Student: The target is a response regulator from Sporomusa: MRFLIVDDDIGFRRTISYIIEKYHLGVVVGNYGDGLEAETGIRKLRPDIVVVDLLLPGQSGIELTKKISSINNKISYIMISACSNKSIITEAMLSGIDYYLQKPINVLDFNSVIKKIAERKKAGPKRTGTLCHKLKTICRL

The starting minibinder is: SSKEEQQKIYQENLDKANADLSQTRNASDEELDRRFAEFDKAVEEYNREMRALGGKGVEEFFQ

Modelled complex:
Amino acid sequence: MRFLIVDDDIGFRRTISYIIEKYHLGVVVGNYGDGLEAETGIRKLRPDIVVVDLLLPGQSGIELTKKISSINNKISYIMISACSNKSIITEAMLSGIDYYLQKPINVLDFNSVIKKIAERKKAGPKRTGTLCHKLKTICRL
Amino acid sequence: SSKEEQQKIYQENLDKANADLSQTRNASDEELDRRFAEFDKAVEEYNREMRALGGKGVEEFFQ
């Protein structure tokens, strides 16, 4: 699977990239610290998975996800954020993210989410015709 | 039991390495490289001991 990482923390991007490639979860095709640059990169590189932070220079992760998910439903979004506010998490889920993980990340949880995404993509791209992950289902109104 | 106790020890080491790995703000490249090496070691030790403790019903990390 092809990953694109969006977070203004260079150390975080290095860490996630190391885990993805060292443990053969996929390949990192894009690495961005800015929400506007990331939007351009996503459109060009067409990754399978976008790992995105909530708070970004340029535009927020929620804004970025809304824009891309409204025109491309093949990309899976994992938001990884320090924010624990339930209302903000709900807004993020409604923006089109598939999974929300809390910082500091648990690498086992990250791996589990990637396996779930891989299984869903293997079963076919009928995400819109099937109920989404539990968090998406909880946030569907 | 000694088996359950050893599983807890290796799980605790892995959890500690994961927590250290997650502290990324203001970390130097050298510190991140050290954390990567410690995390890799913790994963390898966990997997080796889970294989030794019985295989079935005990899953390796990143299988």

Tutor: All structures and binding changes here are computed predictions, not measurements.

Student: What does Ser22Glu/Arg25His/Phe62Gln do?

Tutor: Binder Ser22 hydrogen-bonds to the target's Ile105 backbone, Arg25 forms salt bridges with its Asp8 and Asp9, and Phe62 rests against its Tyr23, Leu25, Val107 and Asn111. The candidate comes out far behind in the prediction, with no reliable placement, and blame cannot be divided among the mutations.

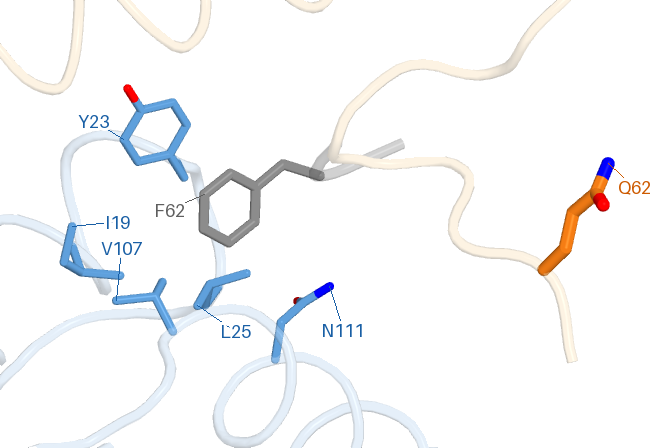
Phe62Gln overlaid on the earlier pose near target Tyr23 and Val107, with the old side chain gray, the new orange and target residues blue. These views use one predicted model apiece and draw its polar contacts as dashes; only those that persist from model to model count as bonds in the text.

Student: And Val43Phe, on the second helix?

Tutor: The valine touches target Tyr23. This is a much poorer predicted binder, lacking a dependable pose. Perhaps the ring is too bulky here.

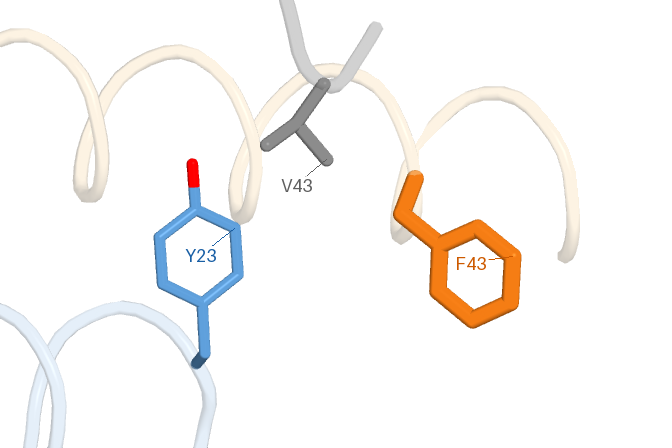
Val43Phe overlaid on the earlier pose beside target Tyr23.

Student: What about Phe62Lys alone?

Tutor: It replaces the ring lying against target Tyr23, Leu25 and Val107, and ranks worse. Lysine finds no lasting contact, probably because a charged tip suits this largely nonpolar patch poorly.

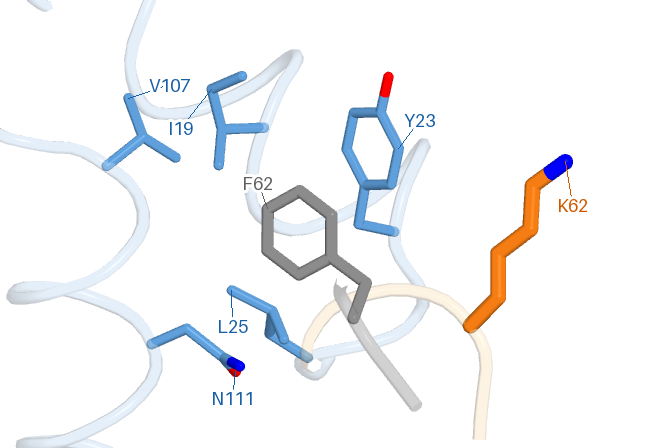
Phe62Lys near target Tyr23, Leu25 and Val107.

Student: How does Phe36Val/Phe62Met fare?

Tutor: Besides Phe62, this changes binder Phe36, which lies against target Arg14, Thr15 and Tyr18. It is computed to be strongly unfavorable, and its placement is uncertain. Staying hydrophobic apparently cannot make up for losing both rings.

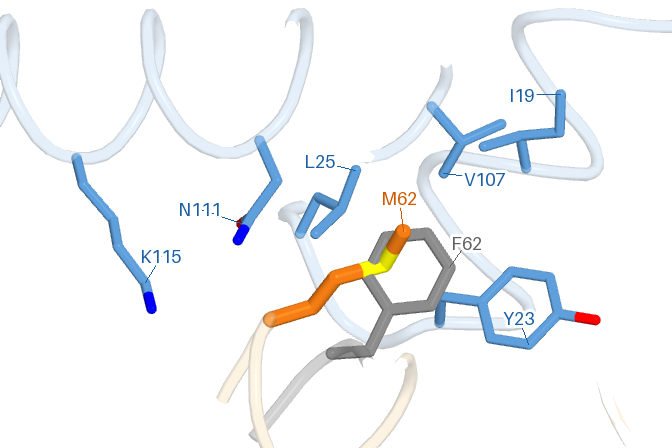
Phe62Met near target Tyr23 and Val107.

Student: What happens with Phe61Leu?

Tutor: Binder Phe61 has no consistent target contact. The candidate comes out ahead in the prediction and becomes the reference. Leucine meets target Leu108, perhaps fitting more easily than a rigid ring, although binder Phe62 leaves target Leu25.

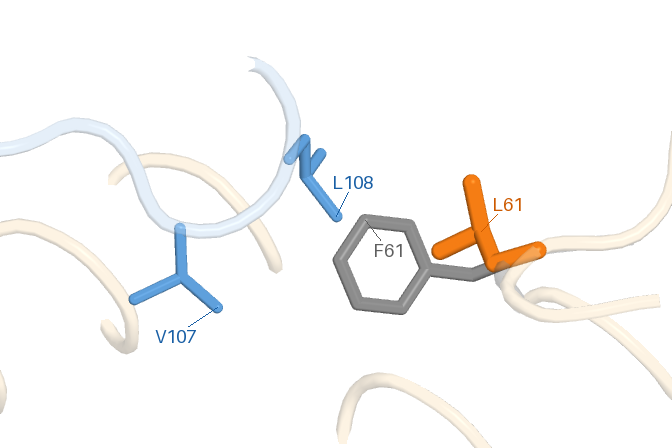
Phe61Leu beside target Val107 and Leu108.

Student: And Asp20Phe, on the first helix?

Tutor: The aspartate makes no regular contact with the target. The candidate ranks far worse. The ring finds no partner either, while binder Phe39 loses target Ile19 and binder Asp40 loses its hydrogen bond to target Tyr23, suggesting an indirect disturbance.

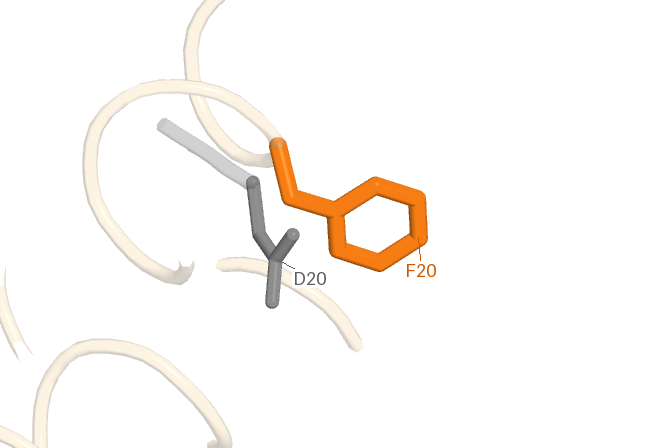
Asp20Phe, with no target residue close enough to draw.

Student: What about Ala27Val/Glu59Asp?

Tutor: Neither loop residue steadily touches the target. The pair is computed to be very unfavorable. The replacements make no contact either, and though binder Phe39 loses target Ile19, the contacts explain little.

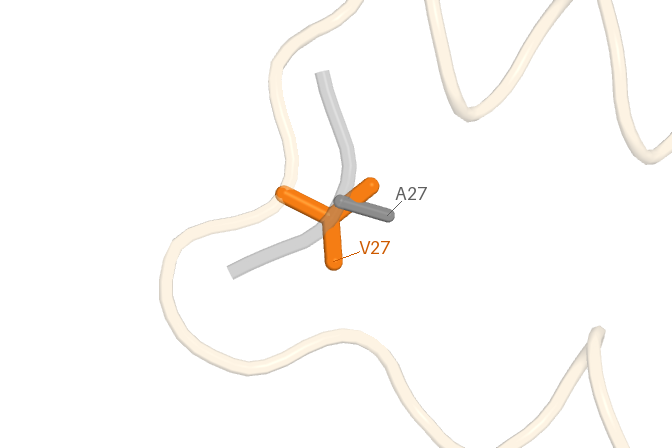
Ala27Val, with no target residue in drawing range.

Student: What does Asn18Ala change?

Tutor: Binder Asn18 hydrogen-bonds to the backbone of target Ile105 and Val107. The candidate is a poorer predicted binder. Alanine only grazes that stretch and cannot form side-chain hydrogen bonds, which likely explains the drop.

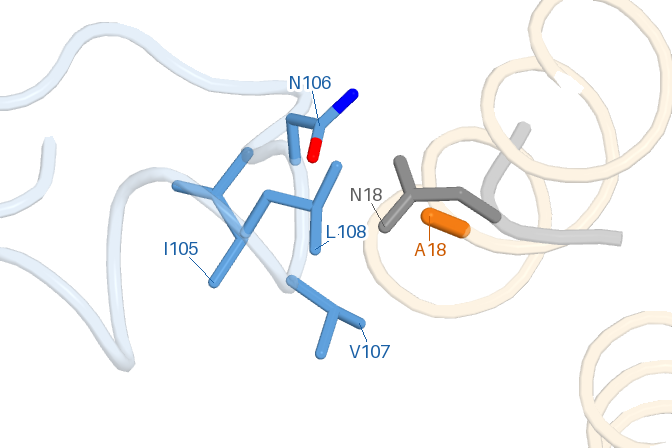
Asn18Ala beside target Ile105, Asn106 and Val107.

Student: And Asn13His/Leu53Ala?

Tutor: Neither original residue has a stable target contact. This candidate falls far behind in the prediction. The new residues also lack partners, and binder Phe39, Asp40 and Val43 lose contacts. Trimming the leucine might loosen the binder's fold, but that is a guess.

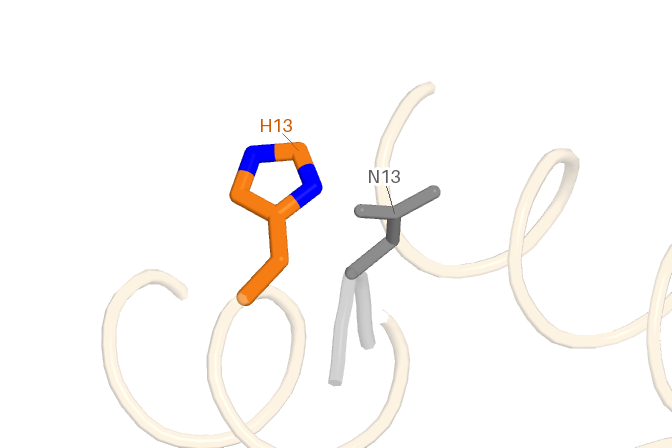
Asn13His, with no target residue near enough to show.

Student: How about Arg25His/Leu32Thr/Phe62Val?

Tutor: Binder Leu32 touches target Gly11 and Arg14, while Arg25 holds its salt bridges and Phe62 its nonpolar patch. The candidate ranks much worse and has no trustworthy pose, plausibly because three contact points change together.

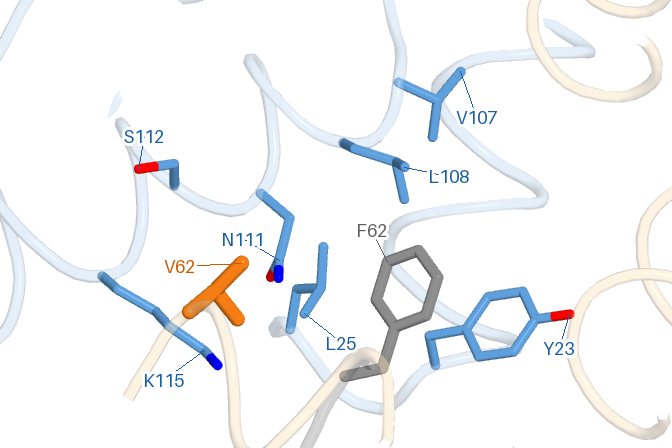
Phe62Val overlaid on the earlier pose near target Tyr23, Val107 and Leu108.

Student: What comes of Leu61Ala/Phe62Trp?

Tutor: Both original residues touch target Leu108, and Phe62 also reaches target Tyr23, Val107 and Asn111. The result is a far poorer predicted binder. Alanine loses contact, and tryptophan keeps all but Val107. Either loss could matter.

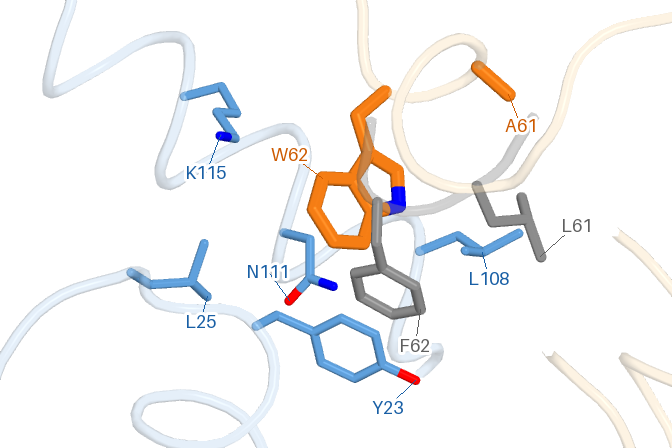
Leu61Ala/Phe62Trp near target Tyr23, Leu108 and Asn111, with the old binder overlaid on the new pose.

Student: And Arg25Trp by itself?

Tutor: The arginine pairs with target Asp8 and Asp9. The mutation is computed to be highly unfavorable. Tryptophan still touches Asp9 but forms no salt bridge, so this acidic loop seems to prefer a positive charge.

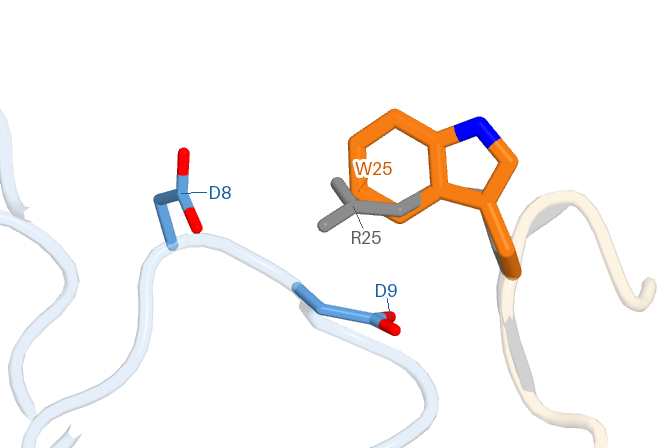
Arg25Trp beside target Asp8 and Asp9.

Student: What does Asn13His/Asp20Phe/Glu49Lys give?

Tutor: None of these positions holds a steady target contact in the reference. The candidate ranks better and takes over as reference. His13 hydrogen-bonds to and rests against target Tyr23, Phe20 lies against target Thr15, Tyr18 and Ile19, and Lys49 has no partner. Binder Asn18 and Ser22 give up their bonds to target Ile105. His13 and Phe20 each appeared in a losing candidate, so their value apparently depends on context, and no single mutation can take the credit.

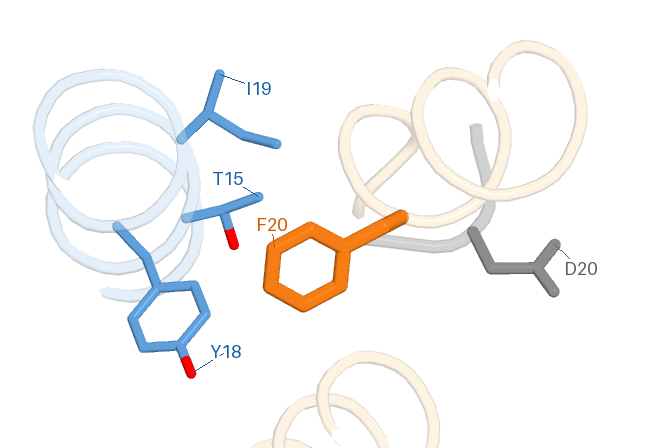
Asp20Phe with target Thr15, Tyr18 and Ile19, the old binder overlaid on the new pose.

Student: What about Arg25Asn/Val43Gln?

Tutor: Binder Arg25 now has a salt bridge to target Asp8, though it sits near the target's like-charged Lys103, and Val43 touches target Lys22. The candidate comes out far behind in the prediction. Asn25 has a backbone hydrogen bond with target Asp9 and Gln43 bonds to target Tyr18, but these apparently cannot replace the charge pair.

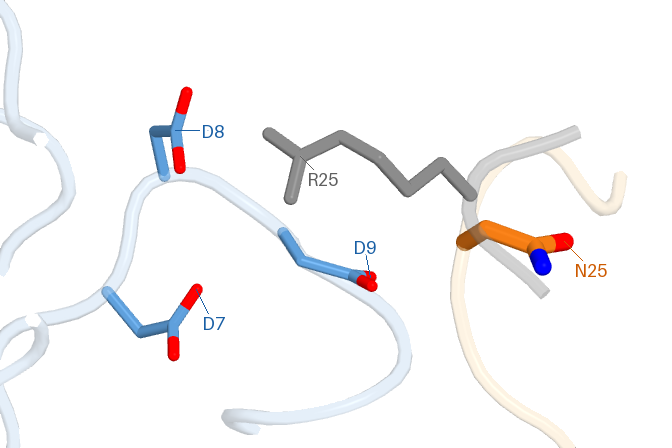
Arg25Asn near target Asp7, Asp8 and Asp9.

Student: And His13Phe/Gln23Gly/Lys49Leu?

Tutor: Of these binder residues, only His13 engages the target, at Tyr23. The candidate ranks worse. Phe13 merely brushes target Leu108, and the other two remain unpaired. The lost hydrogen bond may contribute, as may glycine's flexibility.

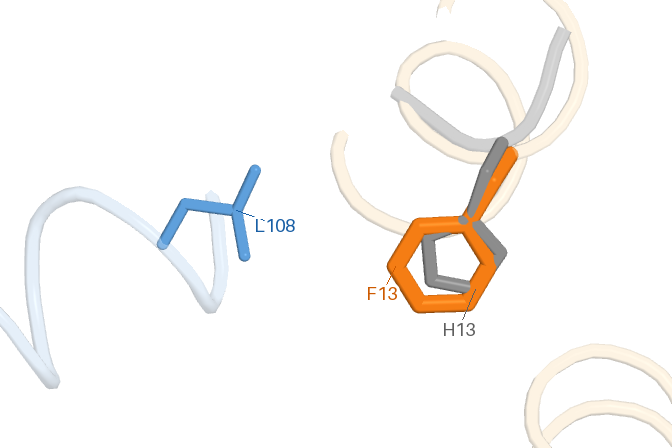
His13Phe near target Leu108, with the old binder overlaid on the new pose.

Student: How does His13Phe/Leu21Tyr/Asp40Leu do?

Tutor: Binder His13 and Asp40 hydrogen-bond to target Tyr23 and Tyr18 respectively, and Leu21 nestles among target Ile16, Ile19, Ile105 and Val107. This is a much poorer predicted binder, with no convincing pose. Crowding by tyrosine and the removal of two polar partners are both possible causes.

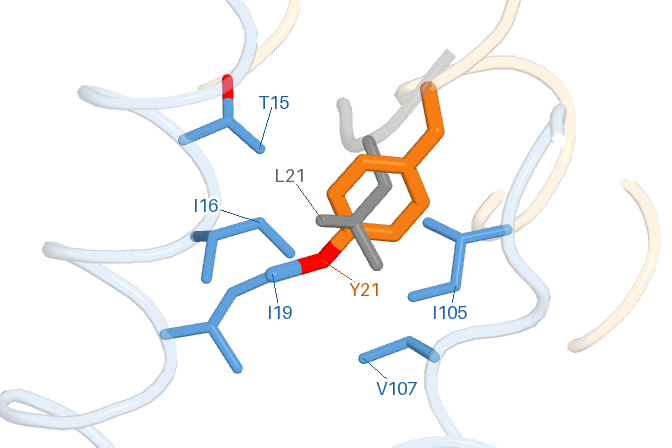
Leu21Tyr among target Ile16, Ile19, Ile105 and Val107.

Student: What happens with Tyr10Phe/Glu59Asp?

Tutor: Binder Tyr10 grazes target Leu108, and Glu59 touches target His24. The pair is computed to be favorable and becomes the reference. Both replacements keep those contacts, and binder Thr24 gains a hydrogen bond to the target's Phe12 backbone. That bond also appears in losing candidates, so the reason remains unclear.

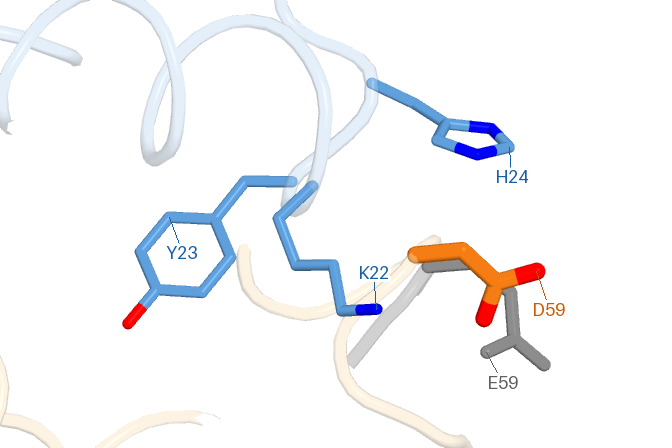
Glu59Asp near target Lys22, Tyr23 and His24.

Student: And Asn18Phe/Phe20Thr/Phe62Arg?

Tutor: Binder Asn18 bonds to the target's Val107 backbone, Phe20 covers its Thr15, Tyr18 and Ile19, and Phe62 occupies its Tyr23 and Val107 patch. The candidate ranks far worse, and the binder shifts. Phe18 gains packing but lacks the hydrogen bond, Thr20 loses contact, and Arg62 moves to target His24 and Leu25. Together these probably remove too many anchors.

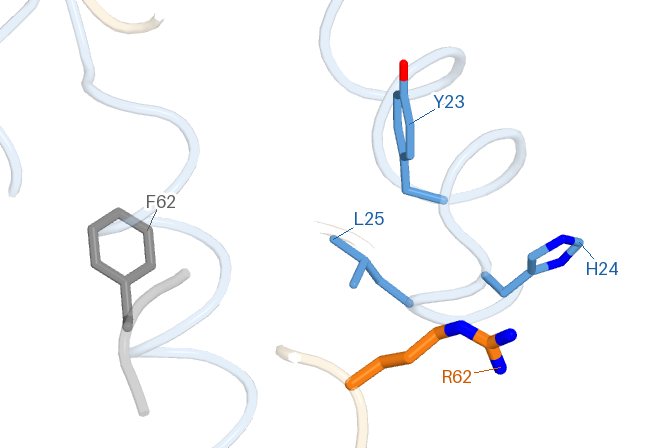
Phe62Arg near target Tyr23, His24 and Leu25, with the old binder overlaid on the new pose.

Student: Which design is best overall?

Tutor: The one carrying Tyr10Phe/Asn13His/Asp20Phe/Glu49Lys/Glu59Asp/Phe61Leu. It is a far better predicted binder than the start, with a confidently modelled interface: SSKEEQQKIFQEHLDKANAFLSQTRNASDEELDRRFAEFDKAVEEYNRKMRALGGKGVDELFQ

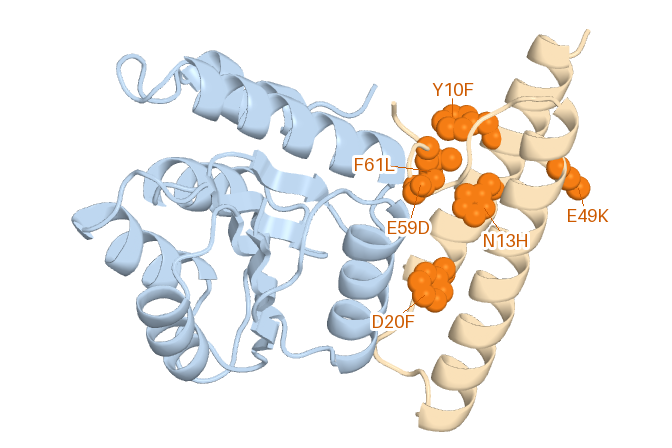
The final complex, with the target pale blue, the binder pale orange and side chains that differ from the start as orange spheres.

Student: What does this target want from a binder?

Tutor: The predictions favor hydrophobic cover for the target's Thr15, Tyr18, Ile19, Tyr23, Val107 and Leu108, supplied by binder Phe20, Leu21, Phe36, Phe39, Leu61 and Phe62. They also favor polar anchors on the binder: Arg25 for the target's acidic loop, Asn18 for its Val107 backbone, and His13 and Asp40 for its tyrosines. Single mutations give the clearest support to Asn18, Arg25, Val43, Leu61 and Phe62, while His13 and Phe20 come out ahead only in combination.

The predictions argue against removing the charge at binder position 25, the hydrogen-bonding side chain at 18 or the phenylalanine at 62, and against a bulky ring at 43. Even positions away from the target need care, since changing them can disturb modelled contacts elsewhere.